Client: A tryptophan lies at the site this nanobody is modelled against, on a sporulation protein from Pseudoflavonifractor.

Target: MTAYYPLLMKLGITPNYVAFSQTACALKLIRGNPDALQLVTKCLYPDVAKQFGTNWKAVERNIRSAADIAWRCNPQLVTNLAGYPLMERPKAAQFIAILSRADVSSLS

Starting nanobody: QVQLVESGGGLVQAGDSLTLSCAASGRTPSIIIMGWFRQHPGKEREFVASIIWSNNRLYYADSVKGRFTISRDDVKNMVYLQMNSLKPEDTAVYYCAALVVFEYGGRREPAKYWGQGTQVTVSS

The two are predicted to dock like this:
């Protein structure tokens, strides 16, 4: 199990969602190439899309859906992970950035 | 709905102190964040200070660190902003803000609320 699976489940994003798999894939890709976070539409989302046989806009929509789930299910955890006073639902890229910096070792 | 009511603003001289307070009233849902923003004439609101309710983590804008202190009263759902060593640059309308969550039939509804604002004017 990747280090991010327990975090995603605590946020209410369960494995039955397409958003779970695509968000986890995005986080794995950022671990291998941190610069992808600064090129989400040109690099990160297309790379995820390739693995799932879809397009980058669908990936962005699914990650945005994951952010919405997390915001509704556990807004307290989302704001704690942000490390700044996040007053509204994060955008897809912002959500990935927040999760990519999280210390997942303390969540297990 | 949540109502946020600020008080404590006024006219002071540079170097003085003021304490702002903000009470959350009405329906009292779970608070995620409470804090303060300010709006200088002709500019957008800017962040001043906040408390993350779950862990008491405090955040301050760089421009106010060391001079302003935010604190809370859990029982009354109040937040305070102690403003020391005030400068003319601190002149602004100060707004209380809160991120809260409502639960309706097992669903969670995050919502952001603003107070009406209180004027702080610092003369030299």
């Amino acid at each position: 199990m990747t280090a991010y699976y327990p975090l995603l489940m605590k946020l209410g994003i369960t494995p039955n969602y397409v958003a779970f798999s695509q968000t986890a894939c995005a986080l794995k890709l950022i671990r291998g190439n941190p610069d992808a976070l600064q090129l989400v539409t040109k690099c990160l989302y297309p790379d995820v899309a390739k693995q799932f046989g879809t397009n980058w806009k669908a990936v962005e929509r699914n990650i945005r859906s994951a952010a919405d789930i997390a915001w509704r299910c556990n807004p307290q955890l989302v704001t704690n992970l942000a490390g700044y006073p996040l007053m509204e639902r994060p955008k897809a890229a912002q959500f990935i950035a927040i999760l990519s910096r999280a210390d997942v070792s303390s969540l297990s | 709905q949540v109502q946020l009511v600020e008080s404590g603003g006024g006219l002071v001289q540079a170097g003085d102190s003021l304490t702002l307070s903000c009470a959350a009233s009405g329906r009292t849902p779970s608070i995620i964040i409470m804090g303060w923003f300010r709006q200088h004439p002709g500019k957008e609101r800017e962040f001043v200070a906040s408390i993350i309710w779950s862990n008491n983590r405090l955040y301050y804008a760089d421009s106010v660190k060391g001079r302003f202190t935010i604190s809370r009263d859990d029982v009354k759902n109040m937040v305070y902003l102690q403003m020391n060593s005030l400068k003319p640059e601190d002149t602004a309308v100060y707004y209380c803000a809160a991120l809260v969550v409502f639960e309706y039939g097992g669903r969670r509804e995050p919502a952001k609320y603003w107070g009406q604002g209180t004027q702080v004017t610092v003369s030299s």

How do the two meet?

Consultant: That tryptophan, Trp71, touches binder Leu99 and Pro110, numbering each chain sequentially rather than by an antibody scheme. Binder Ile32, Ile33 and Tyr59 cover target residues between Pro75 and Met87, while binder Glu109 and Lys112 form salt bridges with target Arg72 and Glu88. All structures and mutation effects here are computed predictions, not measurements. Each step mutates the baseline, the best binder so far.

Client: What comes of isoleucine in place of Leu99 and phenylalanine in place of Glu109, both in CDR3?

Consultant: A large predicted loss. Leu99 rests against target Trp71 and Met87, and Glu109 pairs with Arg72, but the variant has no reliable pose. Altered branching, the lost charge or both could be responsible.

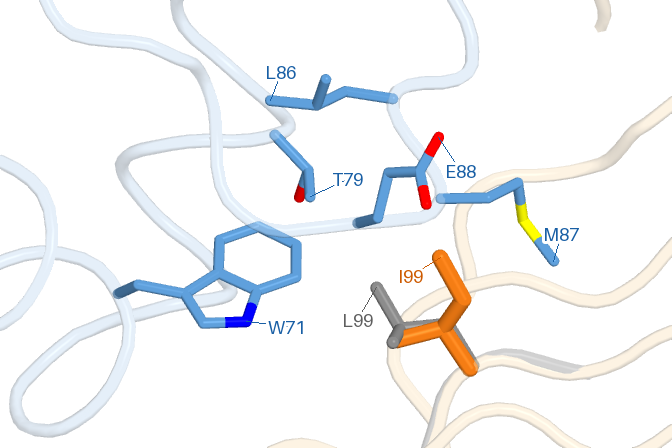
Isoleucine (orange) in place of Leu99 (gray), laid onto the earlier pose, with target residues including Trp71 and Met87 in blue. Here and below, any dashes link polar atoms that lie close in one sampled model; the description keeps to bonds found in a majority of the models.

Client: And leucine in place of Pro29, with aspartate in place of Ser54?

Consultant: That ranks better and becomes the baseline. In CDR2, Asp54 keeps serine's hydrogen bond to target Asn80 and adds one to Gln76, plausibly because a carboxylate accepts bonds from amides well. Binder Arg108 loses its bond to the target's Cys73 backbone. Position 29 in CDR1 makes no lasting contact either way, though it may contribute indirectly.

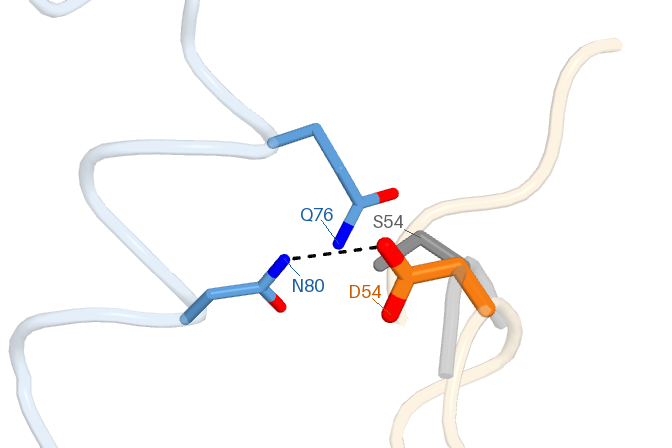
Aspartate in place of Ser54, beside target Gln76 and Asn80.

Client: What about valine in place of Ile32 and leucine in place of Glu103?

Consultant: The modelled interaction gets much weaker. Ile32 in CDR1 lies on the target helix at Pro75, Gln76 and Thr79, whereas Glu103 in CDR3 has no steady contact. Valine might cover less of the helix, but the variant's placement is too uncertain to tell.

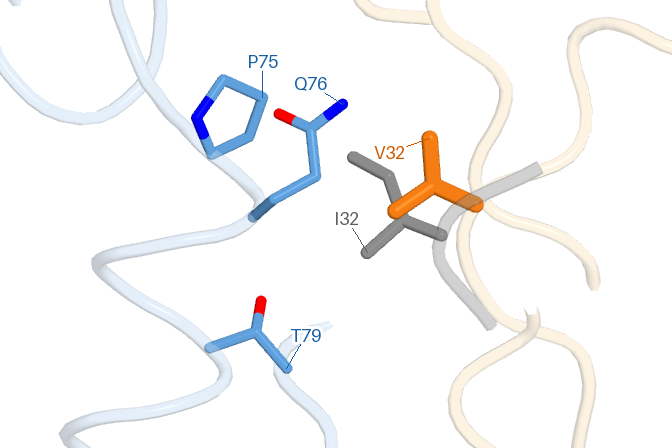
Valine in place of Ile32, with target Pro75, Gln76 and Thr79.

Client: Suppose valine in place of Ile32 comes with isoleucine in place of Arg107.

Consultant: It also ranks far worse, without a dependable pose. Arg107 in CDR3 has no consistent target partner, so suspicion falls on the shared valine, although neither step isolates it.

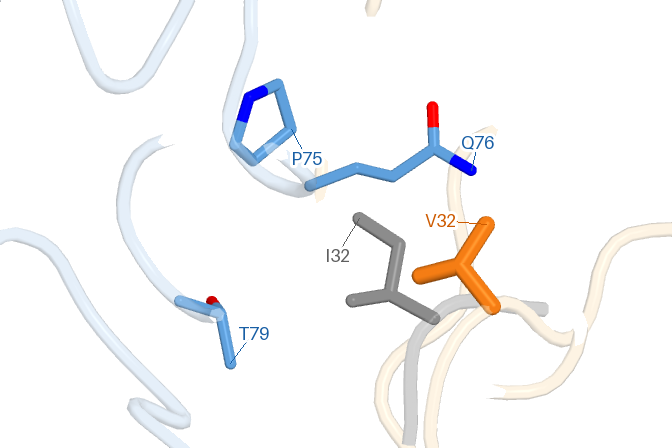
Valine in place of Ile32, near target Pro75, Gln76 and Thr79.

Client: How about asparagine in place of Ile52 and proline in place of Arg108?

Consultant: The predicted effect is strongly negative. Ile52 in CDR2 leans on target Thr79, and Arg108 only grazes Arg72, Cys73 and Pro75. No trustworthy pose emerges, perhaps because nonpolar contact is lost or proline constrains CDR3.

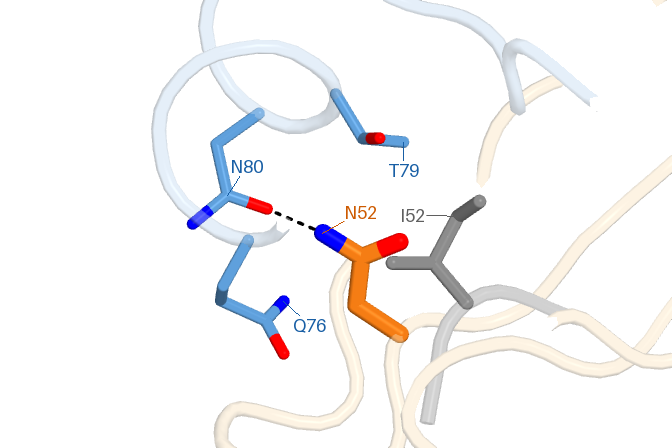
Asparagine in place of Ile52, with target Gln76, Thr79 and Asn80.

Client: Arginine in place of Tyr59, with methionine in place of Lys112?

Consultant: This ranks far worse. Tyr59 in CDR2 covers the target loop at Gly83, Tyr84 and Pro85, while Lys112 in CDR3 touches Met87 and pairs with Glu88. The variant cannot be placed confidently, and removing both a flat ring and a salt bridge may explain why.

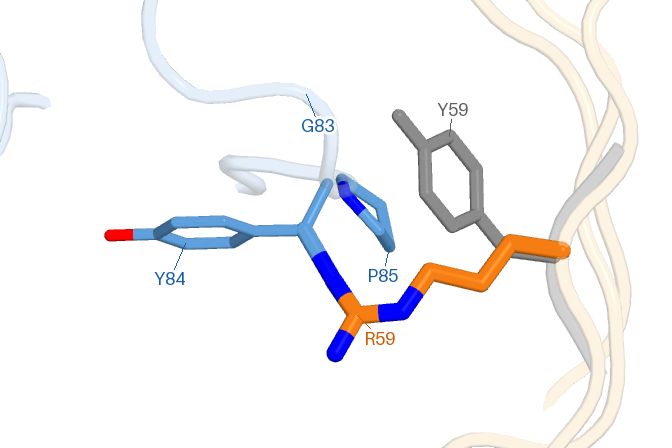
Arginine in place of Tyr59, by target Gly83, Tyr84 and Pro85.

Client: What happens with glutamine in place of Ile32 and tyrosine in place of Ala97?

Consultant: There is a large predicted loss, and the pose is unresolved. Glutamine makes the helix contact polar, and tyrosine could crowd the base of CDR3, where alanine just brushes target Met87.

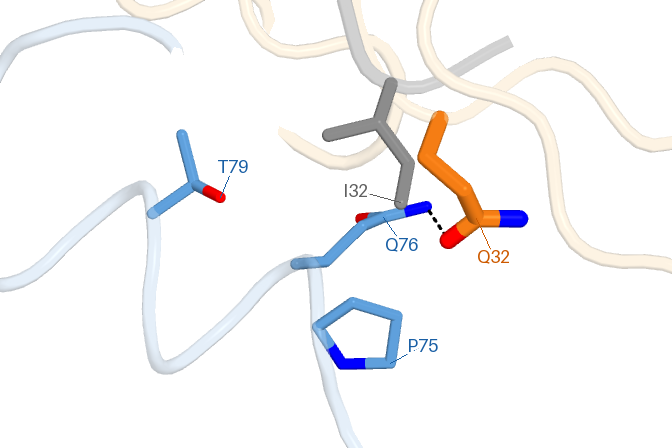
Glutamine in place of Ile32, with target Pro75, Gln76 and Thr79.

Client: And serine in place of Ile32, plus serine in place of Asn55?

Consultant: The modelled interaction gets far weaker, with no settled pose. Asn55 in CDR2 hardly reaches target Asn80, so losing isoleucine's bulk against the helix seems the likelier cause.

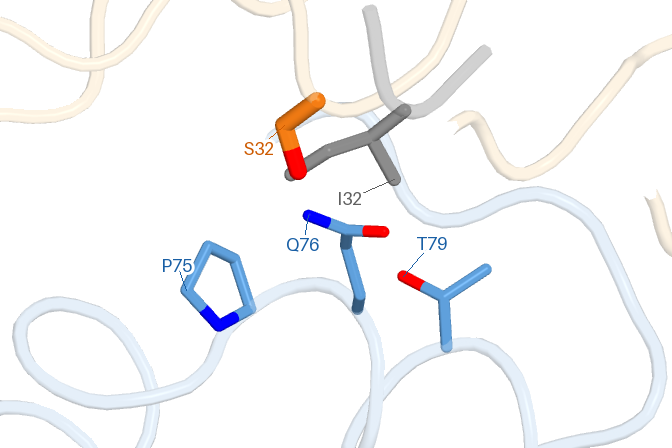
Serine in place of Ile32, near target Pro75, Gln76 and Thr79.

Client: What of threonine in place of both Ile32 and Leu99?

Consultant: The predicted effect is roughly neutral, so the baseline stays. Thr32 keeps only target Gln76 of its helix contacts. Thr99 still meets Trp71 and hydrogen bonds to the Met87 backbone, while binder Ala97 and Val101 settle against target Met87 and Pro75, respectively. These gains may offset the lost packing.

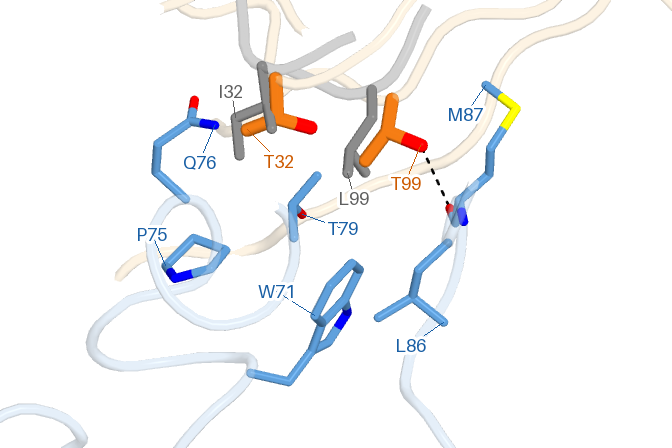
Threonine in place of Leu99 and Ile32, with target Trp71, Gln76 and Met87.

Client: Now asparagine in place of Ile52, with valine in place of Phe102?

Consultant: A predicted gain, and both mutations carry forward. Asn52 trades contact with target Thr79 for a hydrogen bond to Asn80, a natural pairing of amides. Position 102 in CDR3 has no stable contact before or after. Proline at 108 now looks the likelier culprit in the earlier Asn52 step, unless Val102 compensates here.

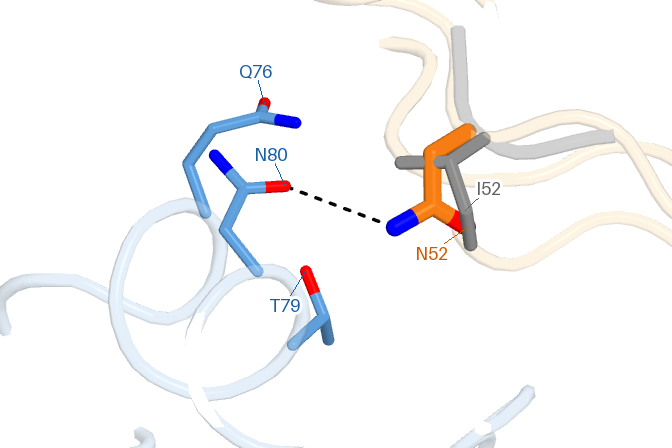
Asparagine in place of Ile52, beside target Thr79 and Asn80.

Client: What does valine in place of Ile32 do alongside glutamine in place of Asn55?

Consultant: The modelled interaction gets stronger, making this the baseline. Val32 retains isoleucine's helix contacts, and the longer Gln55 lies against target Asn80. Binder Asn52 gains a bond to the target's Thr79 backbone, though binder Phe37 leaves Met87. Valine's effect thus seems to depend on its company, perhaps on the reworked CDR2.

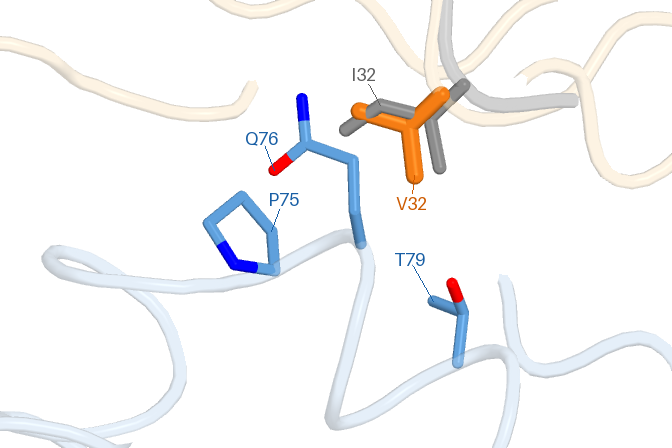
Valine in place of Ile32, beside target Pro75, Gln76 and Thr79.

Client: Alanine in place of Ile33, with asparagine in place of Gln55?

Consultant: That ranks much worse. Ile33 in CDR1 spans target Thr79 and Met87, but alanine scarcely reaches Met87. Asn55 hydrogen bonds to target Asn80, so the missing hydrophobic bulk at 33 is the more plausible cause.

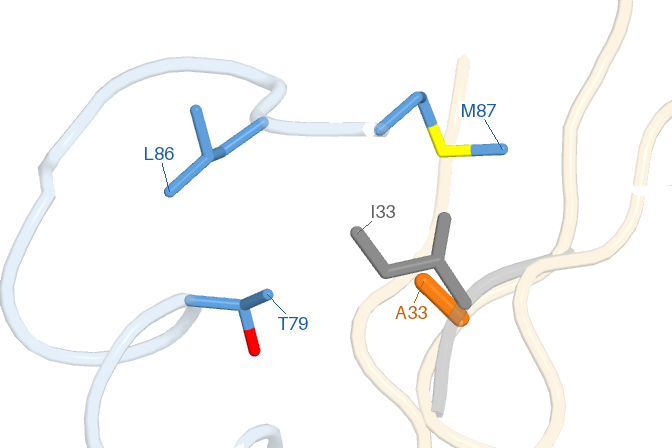
Alanine in place of Ile33, with target Thr79, Leu86 and Met87.

Client: How does glycine in place of Leu99 fare with serine in place of Arg107?

Consultant: The predicted effect is sharply negative, and no credible pose remains. Serine removes a positive charge near target Arg72, which might help, but glycine leaves no side chain for Trp71 and Met87 and may loosen CDR3.

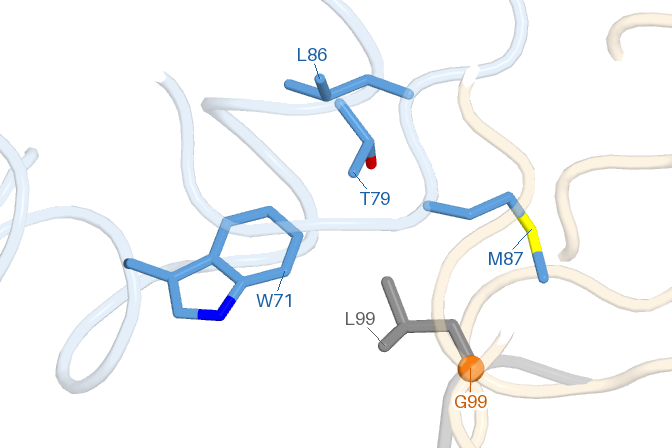
Glycine in place of Leu99, laid onto the earlier pose by target Trp71 and Met87.

Client: And phenylalanine in place of Asn52, with histidine in place of Arg108?

Consultant: A large predicted loss follows. Phe52 contacts target Thr79, Tyr84 and Pro85 but gives up the hydrogen bonds to Thr79 and Asn80. Binder Ile33 gains Pro85, while Asp54 and Tyr59 lose packing against target Gln76 and Gly83. Position 108 stays marginal, suggesting that the ring disrupts a useful polar arrangement.

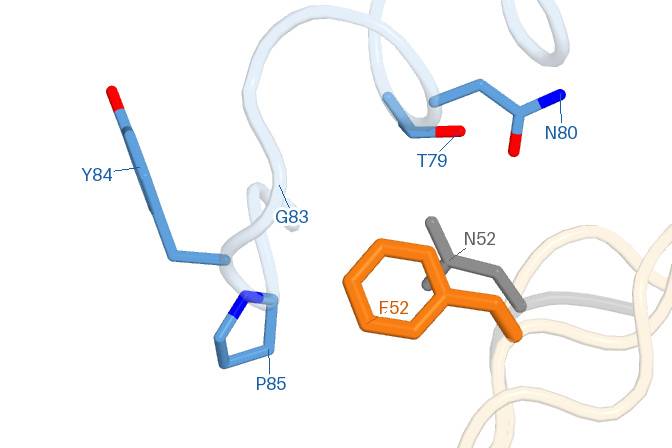
Phenylalanine in place of Asn52, with target Thr79, Asn80, Tyr84 and Pro85.

Client: What about isoleucine in place of Leu99 and phenylalanine in place of Val101?

Consultant: The modelled interaction gets much weaker, leaving the pose uncertain. Isoleucine may fit target Trp71 and Met87 less well than leucine, or the ring may crowd Pro75 and Gln76, which Val101 in CDR3 only skims.

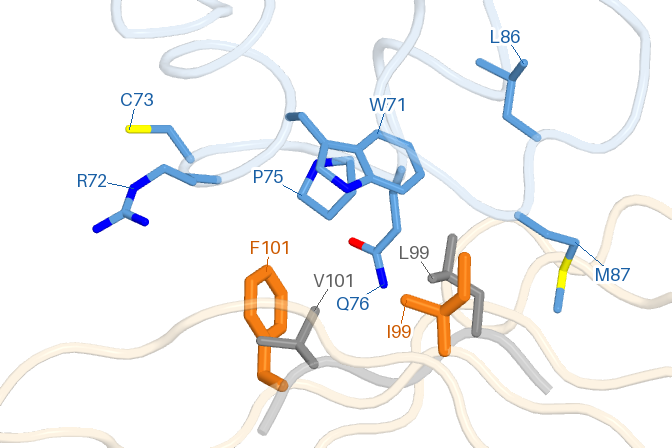
Isoleucine in place of Leu99 and phenylalanine in place of Val101, laid onto the earlier pose near target Trp71, Pro75 and Met87.

Client: And asparagine in place of Asp54, with alanine in place of Leu99?

Consultant: It ranks far worse. Ala99 keeps target Met87 but loses Trp71. Asn54 drops the bond to target Asn80 and barely meets Gln76, and binder Asn52 loses its hydrogen bonds too, although Ile33 picks up target Pro85. Either mutation could account for the loss.

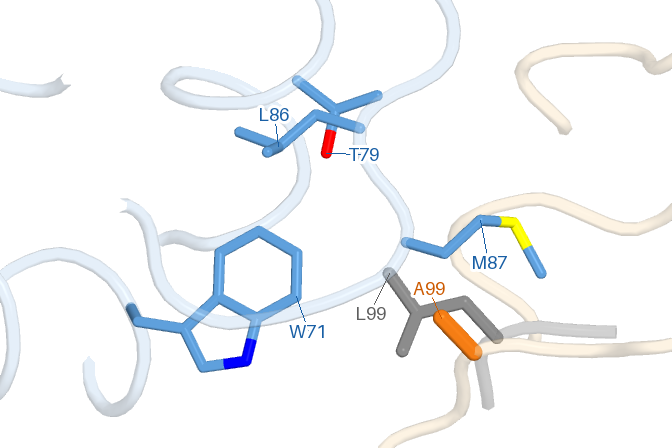
Alanine in place of Leu99, with target Trp71 and Met87.

Client: Which design comes out best overall?

Consultant: The one carrying Leu29, Val32, Asn52, Asp54, Gln55 and Val102. It ranks far better than the start, and its interface is confidently predicted.

Final nanobody: QVQLVESGGGLVQAGDSLTLSCAASGRTLSIVIMGWFRQHPGKEREFVASINWDQNRLYYADSVKGRFTISRDDVKNMVYLQMNSLKPEDTAVYYCAALVVVEYGGRREPAKYWGQGTQVTVSS

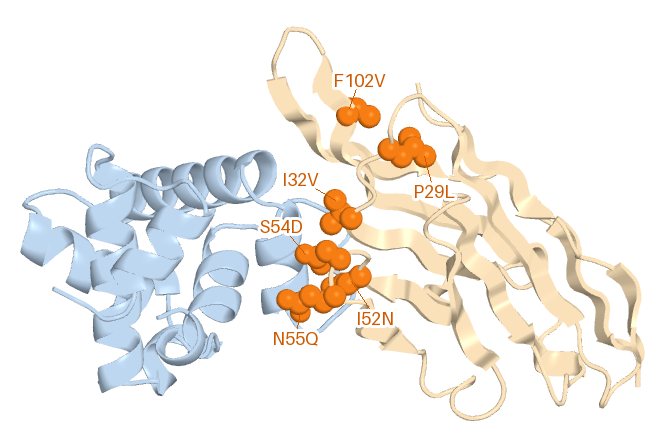
The final complex, with the target pale blue, the binder pale orange and side chains that differ from the start as orange spheres.

Client: So what does this target want from a binder?

Consultant: The predictions favor polar CDR2 side chains around target Asn80: Asn52 and Asp54 for hydrogen bonds, with Gln55 alongside. They favor aliphatic residues nearby, with binder Val32 on the helix, Ile33 across target Thr79 and Met87, and Leu99 against Trp71 and Met87. Binder Phe47 and Tyr59 cover target Pro85, Pro110 meets Trp71, and Glu109 and Lys112 complement target Arg72 and Glu88.

Because mutations come in pairs, the warnings are tentative. The predictions disfavor alanine at 33, phenylalanine at 52, serine or glutamine at 32, proline at 108, and giving up Tyr59 or the salt bridges. At 99, glycine, alanine and isoleucine all accompany large losses, whereas threonine, with its bond to the target backbone, is tolerated in the one pairing tried.